Side-chain replacements in a minibinder against a plasmid stabilization protein

The surface at issue was a mostly helical face of a plasmid stabilization protein from Methylococcaceae, taking in a short loop and the edge of a strand. It mixed hydrophobic side chains with acidic and basic ones.

Target sequence, possibly one domain of the protein: MTKPVRVRPLADTEIDALADYIARDNPHAALRFLEATQQTFDRIREQPGIGSRRYAHLPMLSGLRFWPVEGFEKHLVFYLERENHIDVLRVLHSARNVPMILLNEE

Starting minibinder, 71 residues: MKEKISVEVLYEIASILYDWVTNGRGPRSLIKKLFELWRRFKERFVEENPEAKELVEKRDKEVKELEKKFN

Co-folded model of the target and the binder:
Amino acid sequence: MTKPVRVRPLADTEIDALADYIARDNPHAALRFLEATQQTFDRIREQPGIGSRRYAHLPMLSGLRFWPVEGFEKHLVFYLERENHIDVLRVLHSARNVPMILLNEE
Amino acid sequence: MKEKISVEVLYEIASILYDWVTNGRGPRSLIKKLFELWRRFKERFVEENPEAKELVEKRDKEVKELEKKFN
């Protein structure tokens, strides 16, 4: 029995932008990215505890975990386990300054 | 070097849409993105392959019916 995934608006925008960026040069890879993202959400639903807590010590980020999009490991899914669902908060490329983005909400 | 849109990519998107919508798979945001990619990729495909316009439009009608049920 697994909790549903809810994708927060900012994460949804980030998935959109990442998929669009990939699709400009490689439409097949963009499709693979969306499929891999869905499969990663399924993995997280099945085992919410698998995600890294590397940033969970930062202010206001208690409980935060992340897991890479499988097959696109530079793209990280940031999530929280809630009582009744999994909250996907951000989907970020790891080359960005992730700590700064998470703390500044941008 | 951009990759061109292949007919296989188009049919894969449509197939995934039917599966995910029909079986309730995936968050709604991902399904919405797949509908957007379908629209963009079919337009690019027809631009690159004008002779396929009727086939693509026939498939597009089916995808649009699916989108109505999704919404």
């Amino acid at each position: 029995m697994t909790k549903p995934v809810r994708v927060r608006p900012l994460a949804d925008t980030e998935i959109d932008a990442l998929a669009d960026y990939i699709a400009r040069d490689n439409p097949h890879a963009a499709l693979r990215f969306l499929e891999a993202t869905q499969q990663t959400f399924d993995r997280i639903r099945e085992q919410p505890g698998i995600g890294s807590r590397r940033y969970a010590h930062l202010p206001m980020l208690s409980g935060l975990r992340f897991w890479p999009v499988e097959g696109f490991e530079k793209h990280l899914v940031f999530y929280l386990e809630r009582e009744n669902h999994i909250d996907v908060l951000r989907v970020l490329h790891s080359a960005r300054n992730v700590p700064m983005i998470l703390l500044n909400e941008e | 070097m951009k990759e061109k849109i292949s007919v296989e990519v188009l049919y894969e998107i449509a197939s995934i849409l039917y599966d995910w919508v029909t079986n309730g798979r995936g968050p709604r945001s991902l399904i919405k993105k797949l509908f957007e990619l379908w629209r963009r990729f079919k337009e690019r495909f027809v631009e690159e392959n004008p002779e396929a316009k009727e086939l693509v439009e026939k498939r597009d009608k089916e995808v649009k019916e699916l989108e109505k049920k999704f919404n």

All structures and changes in binding here came from computational prediction, and none was measured. Each trial made one or two replacements in the parent, meaning the best design up to that point. The first parent was the starting design, which had no reliable predicted placement on the target.

Trial 1. Pro27Tyr put an aromatic ring into the loop between the binder's first two helices, where the proline had no contacts that could be assigned. The predicted verdict was an impaired binder. The variant could not be placed reliably either, so no particular contact explained the drop.

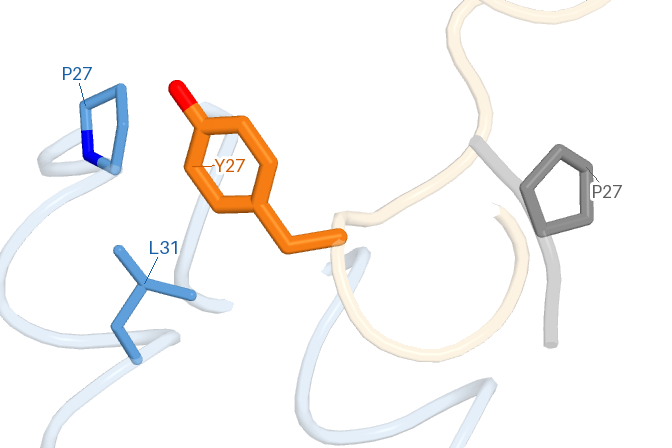
Binder Pro27Tyr near target Pro27 and Leu31, with the old binder laid onto the new pose, the old side chain in gray, the new one in orange and target residues in blue. These views use one predicted model apiece and draw its polar contacts as dashes; the discussion ignores those that don't recur across predictions.

Trial 2. Lys2Arg, near the binder's N-terminus, came with Ile16His in helix 1. Neither original residue had a known partner. The variant was predicted to bind about as well as the parent. Its position remained uncertain, and the starting design stayed as parent.

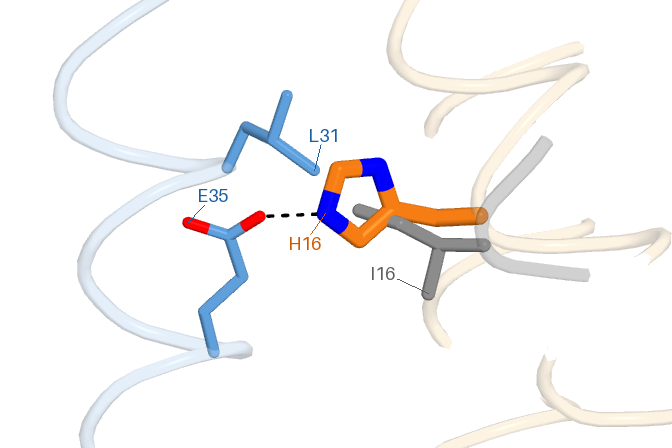
Binder Ile16His with target Leu31 and Glu35.

Trial 3. Glu3Thr removed a negative charge from the binder's N-terminal loop, and Ile16Lys added a positive one to helix 1, again at positions without defined contacts. Predicted affinity was maintained. No dependable pose emerged, and the pair was not kept.

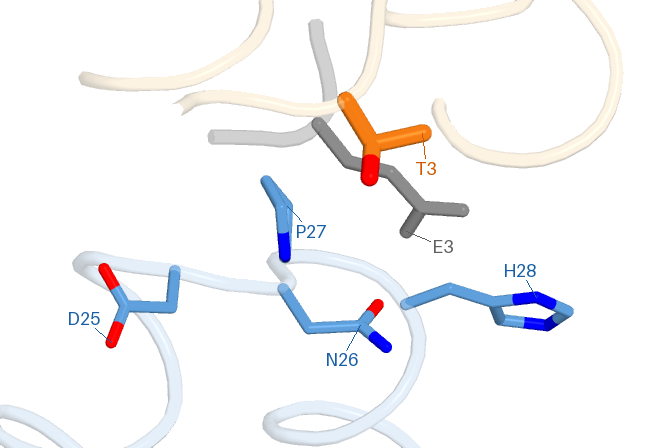
Binder Glu3Thr with target Asp25, Asn26, Pro27 and His28.

Trial 4. Val9Ile lengthened a branched side chain in binder helix 1 whose contacts were unknown. The model's verdict was an equivalent binder. The extra carbon did not settle the binder on the target, and the valine stayed.

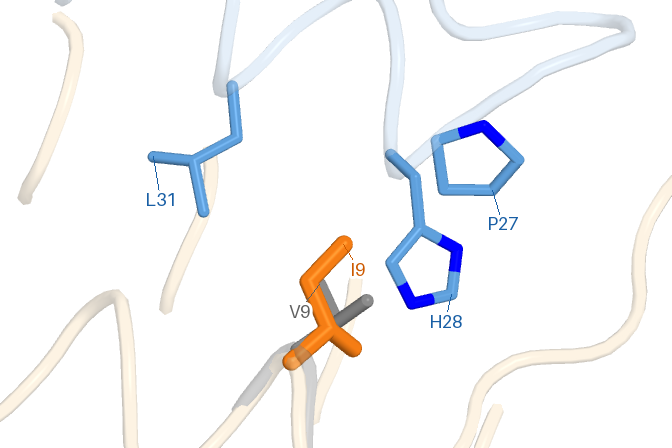
Binder Val9Ile with target Pro27, His28 and Leu31.

Trial 5. Lys2Glu and Lys33Tyr removed lysines from the binder's N-terminal loop and helix 2, neither with an identifiable partner. This variant was predicted to be a worse binder than the parent. With no trustworthy pose, the loss could not be traced to either replacement.

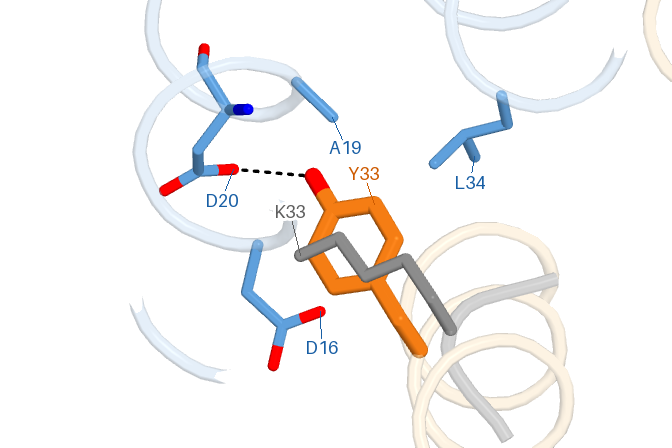
Binder Lys33Tyr with target Asp16, Ala19, Asp20 and Leu34.

Trial 6. Arg25Lys kept the positive charge in the binder's interhelical loop, while Glu36Trp exchanged an acid for a large ring in helix 2. Neither old side chain had established contacts. Computed affinity stayed about level. The binding mode was still unresolved, and both replacements were dropped.

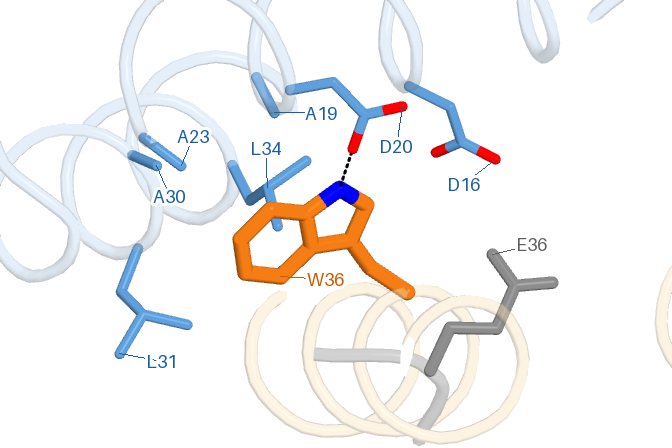
Binder Glu36Trp with nearby target residues, including Asp16, Asp20, Ala23 and Leu34.

Trial 7. Ile13Trp enlarged a hydrophobic residue in binder helix 1 that had no assignable contacts. The predicted verdict was an improved binder. The design now had a credible pose, with Trp13 lying against target His28 and Leu31. The broad indole probably covered this patch in a way isoleucine could not, giving the helix an anchor. As a lone replacement, it could take the credit, and the variant became the parent.

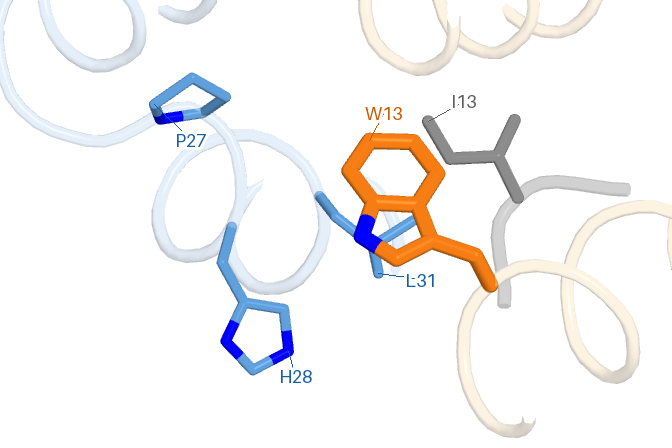
Binder Ile13Trp with target Pro27, His28 and Leu31.

Trial 8. Tyr18Lys in binder helix 1 was paired with Phe41Trp in helix 2. Tyr18 had made no consistent contact with the target, and Phe41 had only grazed target Pro27. The variant was expected to bind worse than the parent. The reliable pose disappeared. Tryptophan may have been too bulky at position 41, or losing Tyr18 may have unsettled the binder's own fold, but the trial could not separate the two.

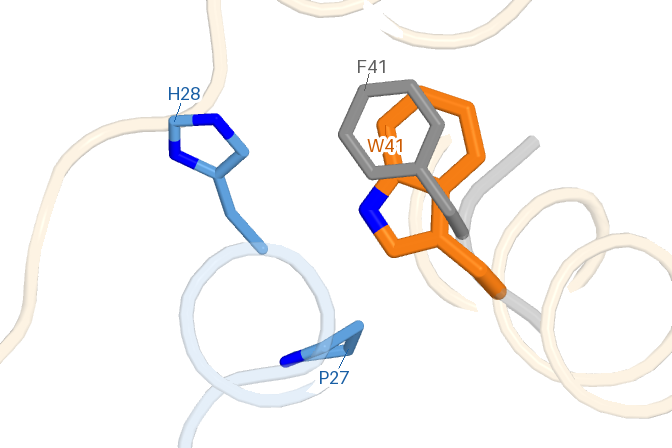
Binder Phe41Trp with target Pro27 and His28.

Trial 9. Glu3Ala and Pro27Gln changed two binder loops. Glu3 had had no lasting partner, while binder Pro27 had rested on target Val7. Predicted affinity rose sharply, and this became the parent. Ala3 packed against target Asn26. Gln27 hydrogen-bonded to the backbone of target Val5, lay across Val5, Val7 and Phe41, and bonded through its own backbone to target Gln38. Glutamine plausibly suited this spot because its neutral amide could reach the strand edge while the rest of the side chain covered hydrophobic neighbors, although Ala3 may have shared in the gain.

The rest of the interface shifted too. Binder Glu12 came against target Leu31 and near the like charge of Glu35. Binder Trp20 left target Leu34 and traded its hydrogen bond with Glu35 for packing, and binder Arg25 lost its salt bridge to that same glutamate.

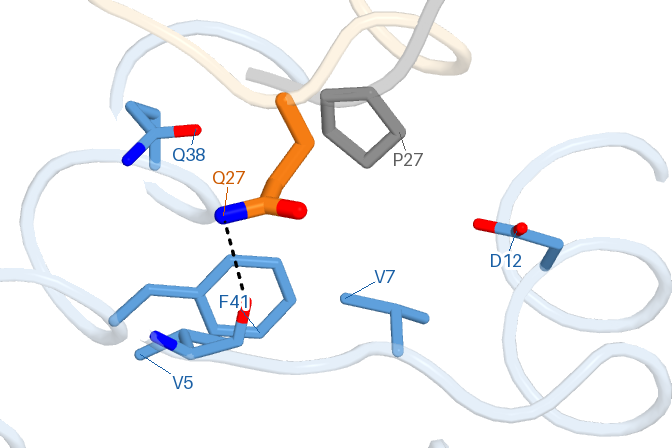
Binder Pro27Gln with target Val5, Val7, Asp12, Gln38 and Phe41.

Trial 10. Met1Phe came with Gln27Asp. Binder Met1 had made no regular target contact, whereas Gln27 had held target Val5, Val7, Gln38 and Phe41. The computed verdict was a severely impaired binder. Phe1 found no partner. Asp27 hydrogen-bonded to target Gln38 and formed a salt bridge with Arg45, but gave up the bond to the Val5 backbone and the hydrophobic packing. Binder Lys33 moved from target Ala19 toward Asp12 and Ile15, while binder Ser29 lost Asp12 and Ala3 lost Asn26. Aspartate was the likelier culprit, being shorter, charged and unable to donate a side-chain hydrogen bond, though it was not tested alone.

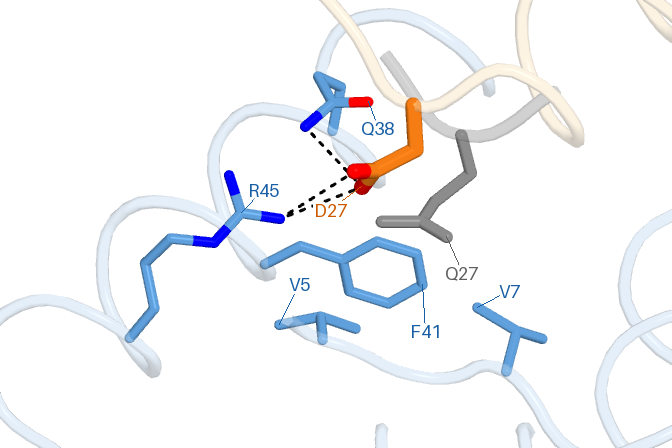
Binder Gln27Asp with target Val5, Val7, Gln38, Phe41 and Arg45.

Trial 11. Lys33Tyr was made by itself. In this parent, binder Lys33 had lain along target Asp16, Ala19 and Leu34, with salt bridges to Asp16 and Asp20. The variant was predicted to be a far worse binder. It no longer had a dependable pose. Lysine seemed well matched to the site, with a flexible chain for the nonpolar residues and a positive tip for the aspartates.

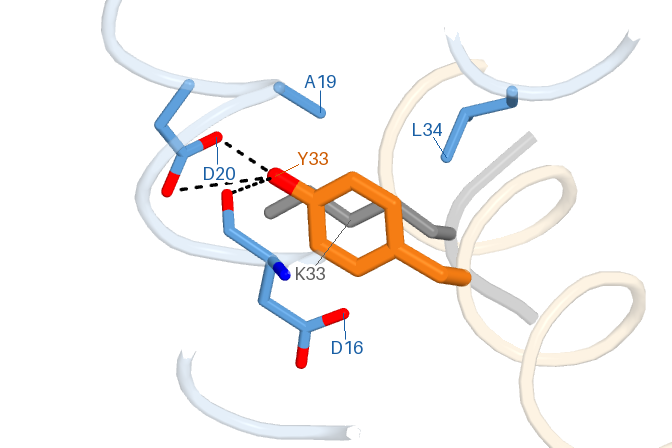
Binder Lys33Tyr with target Asp16, Ala19, Asp20 and Leu34.

Trial 12. Gly26Ala, in the binder's interhelical loop, accompanied Lys33Tyr. Gly26 had just brushed target Gln38, and Lys33 had bridged to target Asp16 and Asp20. Modelled affinity fell steeply. Ala26 packed on Gln38, and Tyr33 covered target Asp16, Ala19, Asp20 and Leu34, hydrogen-bonding to both the side chain and backbone of Asp20. Binder Trp20 took over from binder Leu34 against target Leu34, and binder Glu36 moved clear of the like-charged Asp20. These changes apparently could not make up for the missing salt bridges.

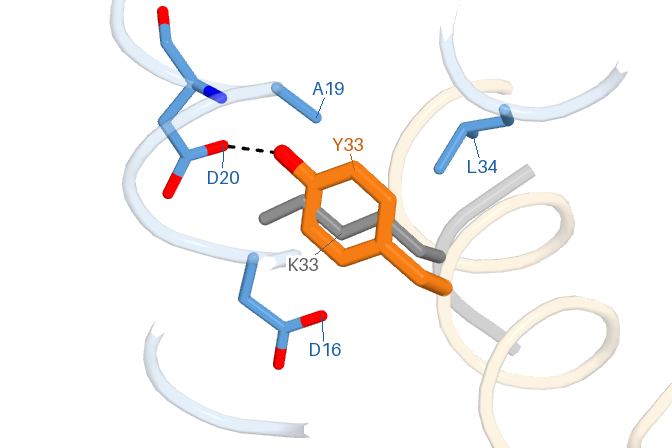
Binder Lys33Tyr with target Asp16, Ala19, Asp20 and Leu34.

Trial 13. Ser29Gly and Phe41Ile both trimmed side chains in binder helix 2. Ser29 had hydrogen-bonded to target Asp12, and Phe41 had packed on target Pro27. The predicted verdict was a greatly improved binder, and it became the parent. Gly29 only skimmed target Asp12 and Asp16, while Ile41 kept the contact with Pro27. The contacts did not explain so large a gain, since a hydrogen bond had actually been lost. Smaller residues may have let the helix seat better, but neither replacement could be credited separately.

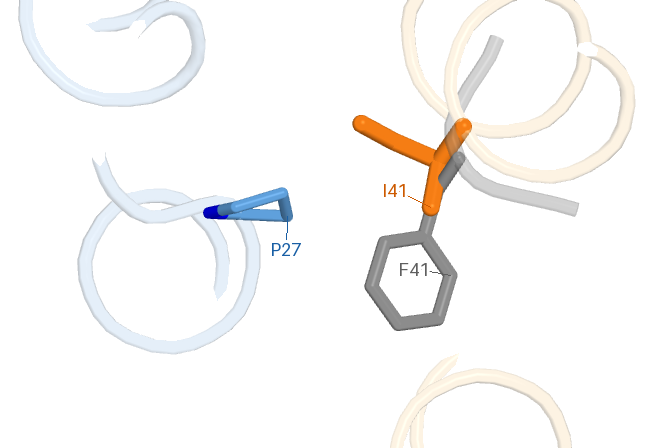
Binder Phe41Ile with target Pro27.

Trial 14. Lys2Glu and Lys33Tyr were applied to the new parent. Here binder Lys2 had packed on target Arg24 and Asp25, and Lys33 had touched target Asp16, Ala19 and Leu34 while forming a salt bridge with Asp20. The variant was expected to bind far worse than the parent. It could not be positioned with confidence. Both replacements removed positive charge beside target aspartates, but Lys33Tyr had already been damaging alone, so the cost of Lys2Glu remained unknown.

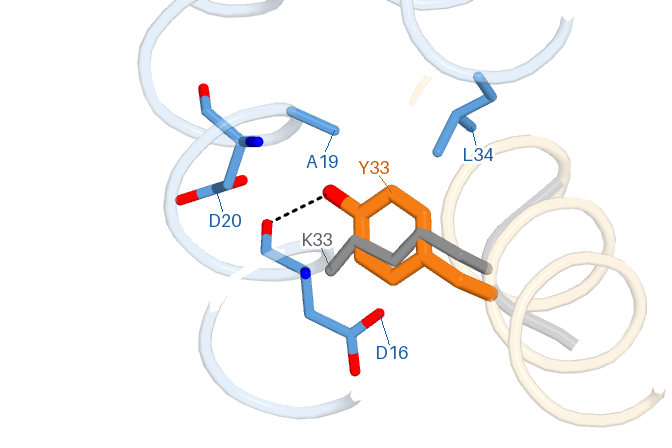
Binder Lys33Tyr with target Asp16, Ala19, Asp20 and Leu34.

Trial 15. Lys33Tyr was the only replacement, removing the binder lysine that had paired with target Asp20 and lain on Asp16, Ala19 and Leu34. Predicted affinity dropped heavily. Tyr33 touched the same residues and hydrogen-bonded to the Asp20 side chain and backbone, yet contacts elsewhere gave way. Binder Lys2 left target Asp25, Gln27 lost its bond to the target Val5 backbone, and Leu30 left target Thr37. Besides lacking the charge, the rigid ring may have nudged the whole binder out of position.

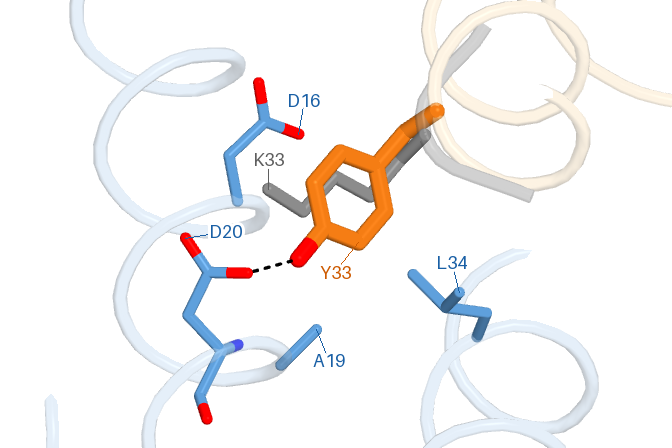
Binder Lys33Tyr with target Asp16, Ala19, Asp20 and Leu34.

Trial 16. Gly26Ala was combined with Ile41Trp. Binder Gly26 had made only glancing contact with target Gln38, and Ile41 had sat on target Pro27. The model's verdict was an impaired binder. Ala26 packed on Gln38, Trp41 stayed on Pro27, and binder Trp20 gained target Leu34. However, binder Lys2 and Ala3 lost their packing on target Arg24, Asp25 and Asn26. The larger ring may have displaced the binder's N-terminus, which would fit the poor showing of Trp41 in trial 8, although a second replacement was present both times.

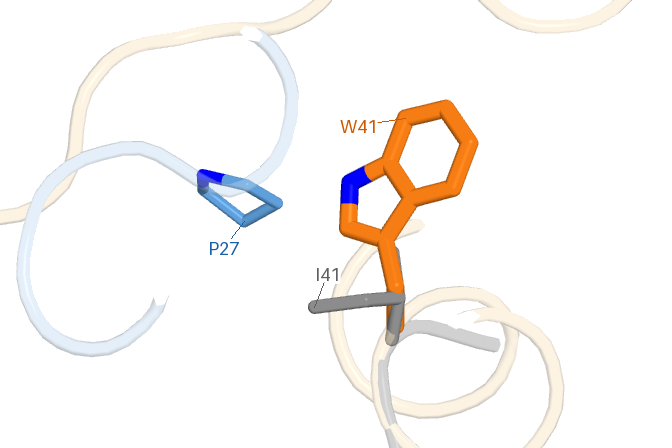
Binder Ile41Trp with target Pro27.

Trial 17. Lys33Tyr and Glu43Lys both altered binder helix 2. Lys33 had held its salt bridge to target Asp20 and its neighboring packing, while Glu43 had had no persistent target contact. The variant was predicted to be a much worse binder than the parent. No reliable pose remained. A positive charge added elsewhere on the helix evidently did not stand in for the one at position 33.

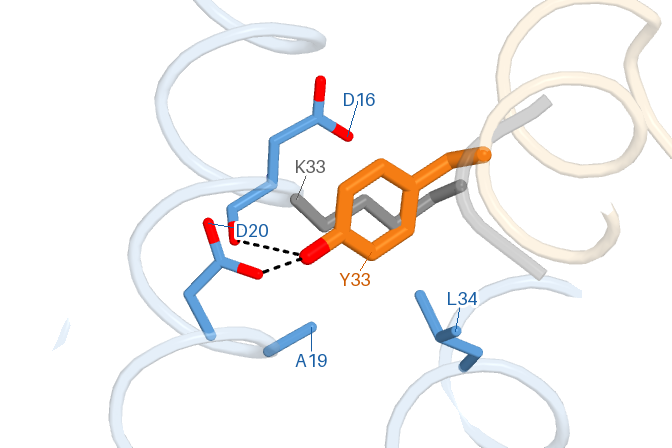
Binder Lys33Tyr with target Asp16, Ala19, Asp20 and Leu34.

The best design overall came from trial 13 and carried Glu3Ala, Ile13Trp, Pro27Gln, Ser29Gly and Phe41Ile. It was predicted to bind far better than the starting design, with a confidently modelled interface.

Final sequence: MKAKISVEVLYEWASILYDWVTNGRGQRGLIKKLFELWRRIKERFVEENPEAKELVEKRDKEVKELEKKFN

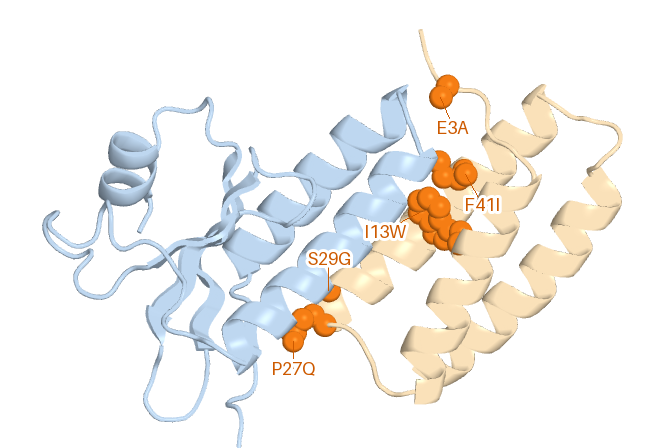
The final complex, with the target in pale blue, the binder in pale orange and side chains that differ from the start as orange spheres.

For this target, the predictions favored a large aromatic at binder position 13, where tryptophan ended up on target Pro27 and Leu31. They favored lysine at 33, reaching over target Ala19 and Leu34 to Asp20. At 27 they favored glutamine, long and neutral enough to bond to the target's Val5 backbone while covering Val7 and Phe41. Small residues at 3 and 29 and a medium-sized hydrophobe at 41 were also favored, though each arrived as half of a pair.

Other binder residues supported the modelled interface without being tested individually. Ile16, Trp20, Leu30, Leu34 and Leu37 packed along the target helices, Glu12 and Arg40 formed salt bridges with target Arg32 and Asp20 respectively, and Lys2, Ala3 and Arg44 held the target's Arg24 to Pro27 stretch.

The clearest thing to avoid was tyrosine at binder position 33, which was predicted to weaken binding even when it made new hydrogen bonds. The predictions also went against tyrosine or aspartate at 27 and tryptophan at 41, on less direct evidence.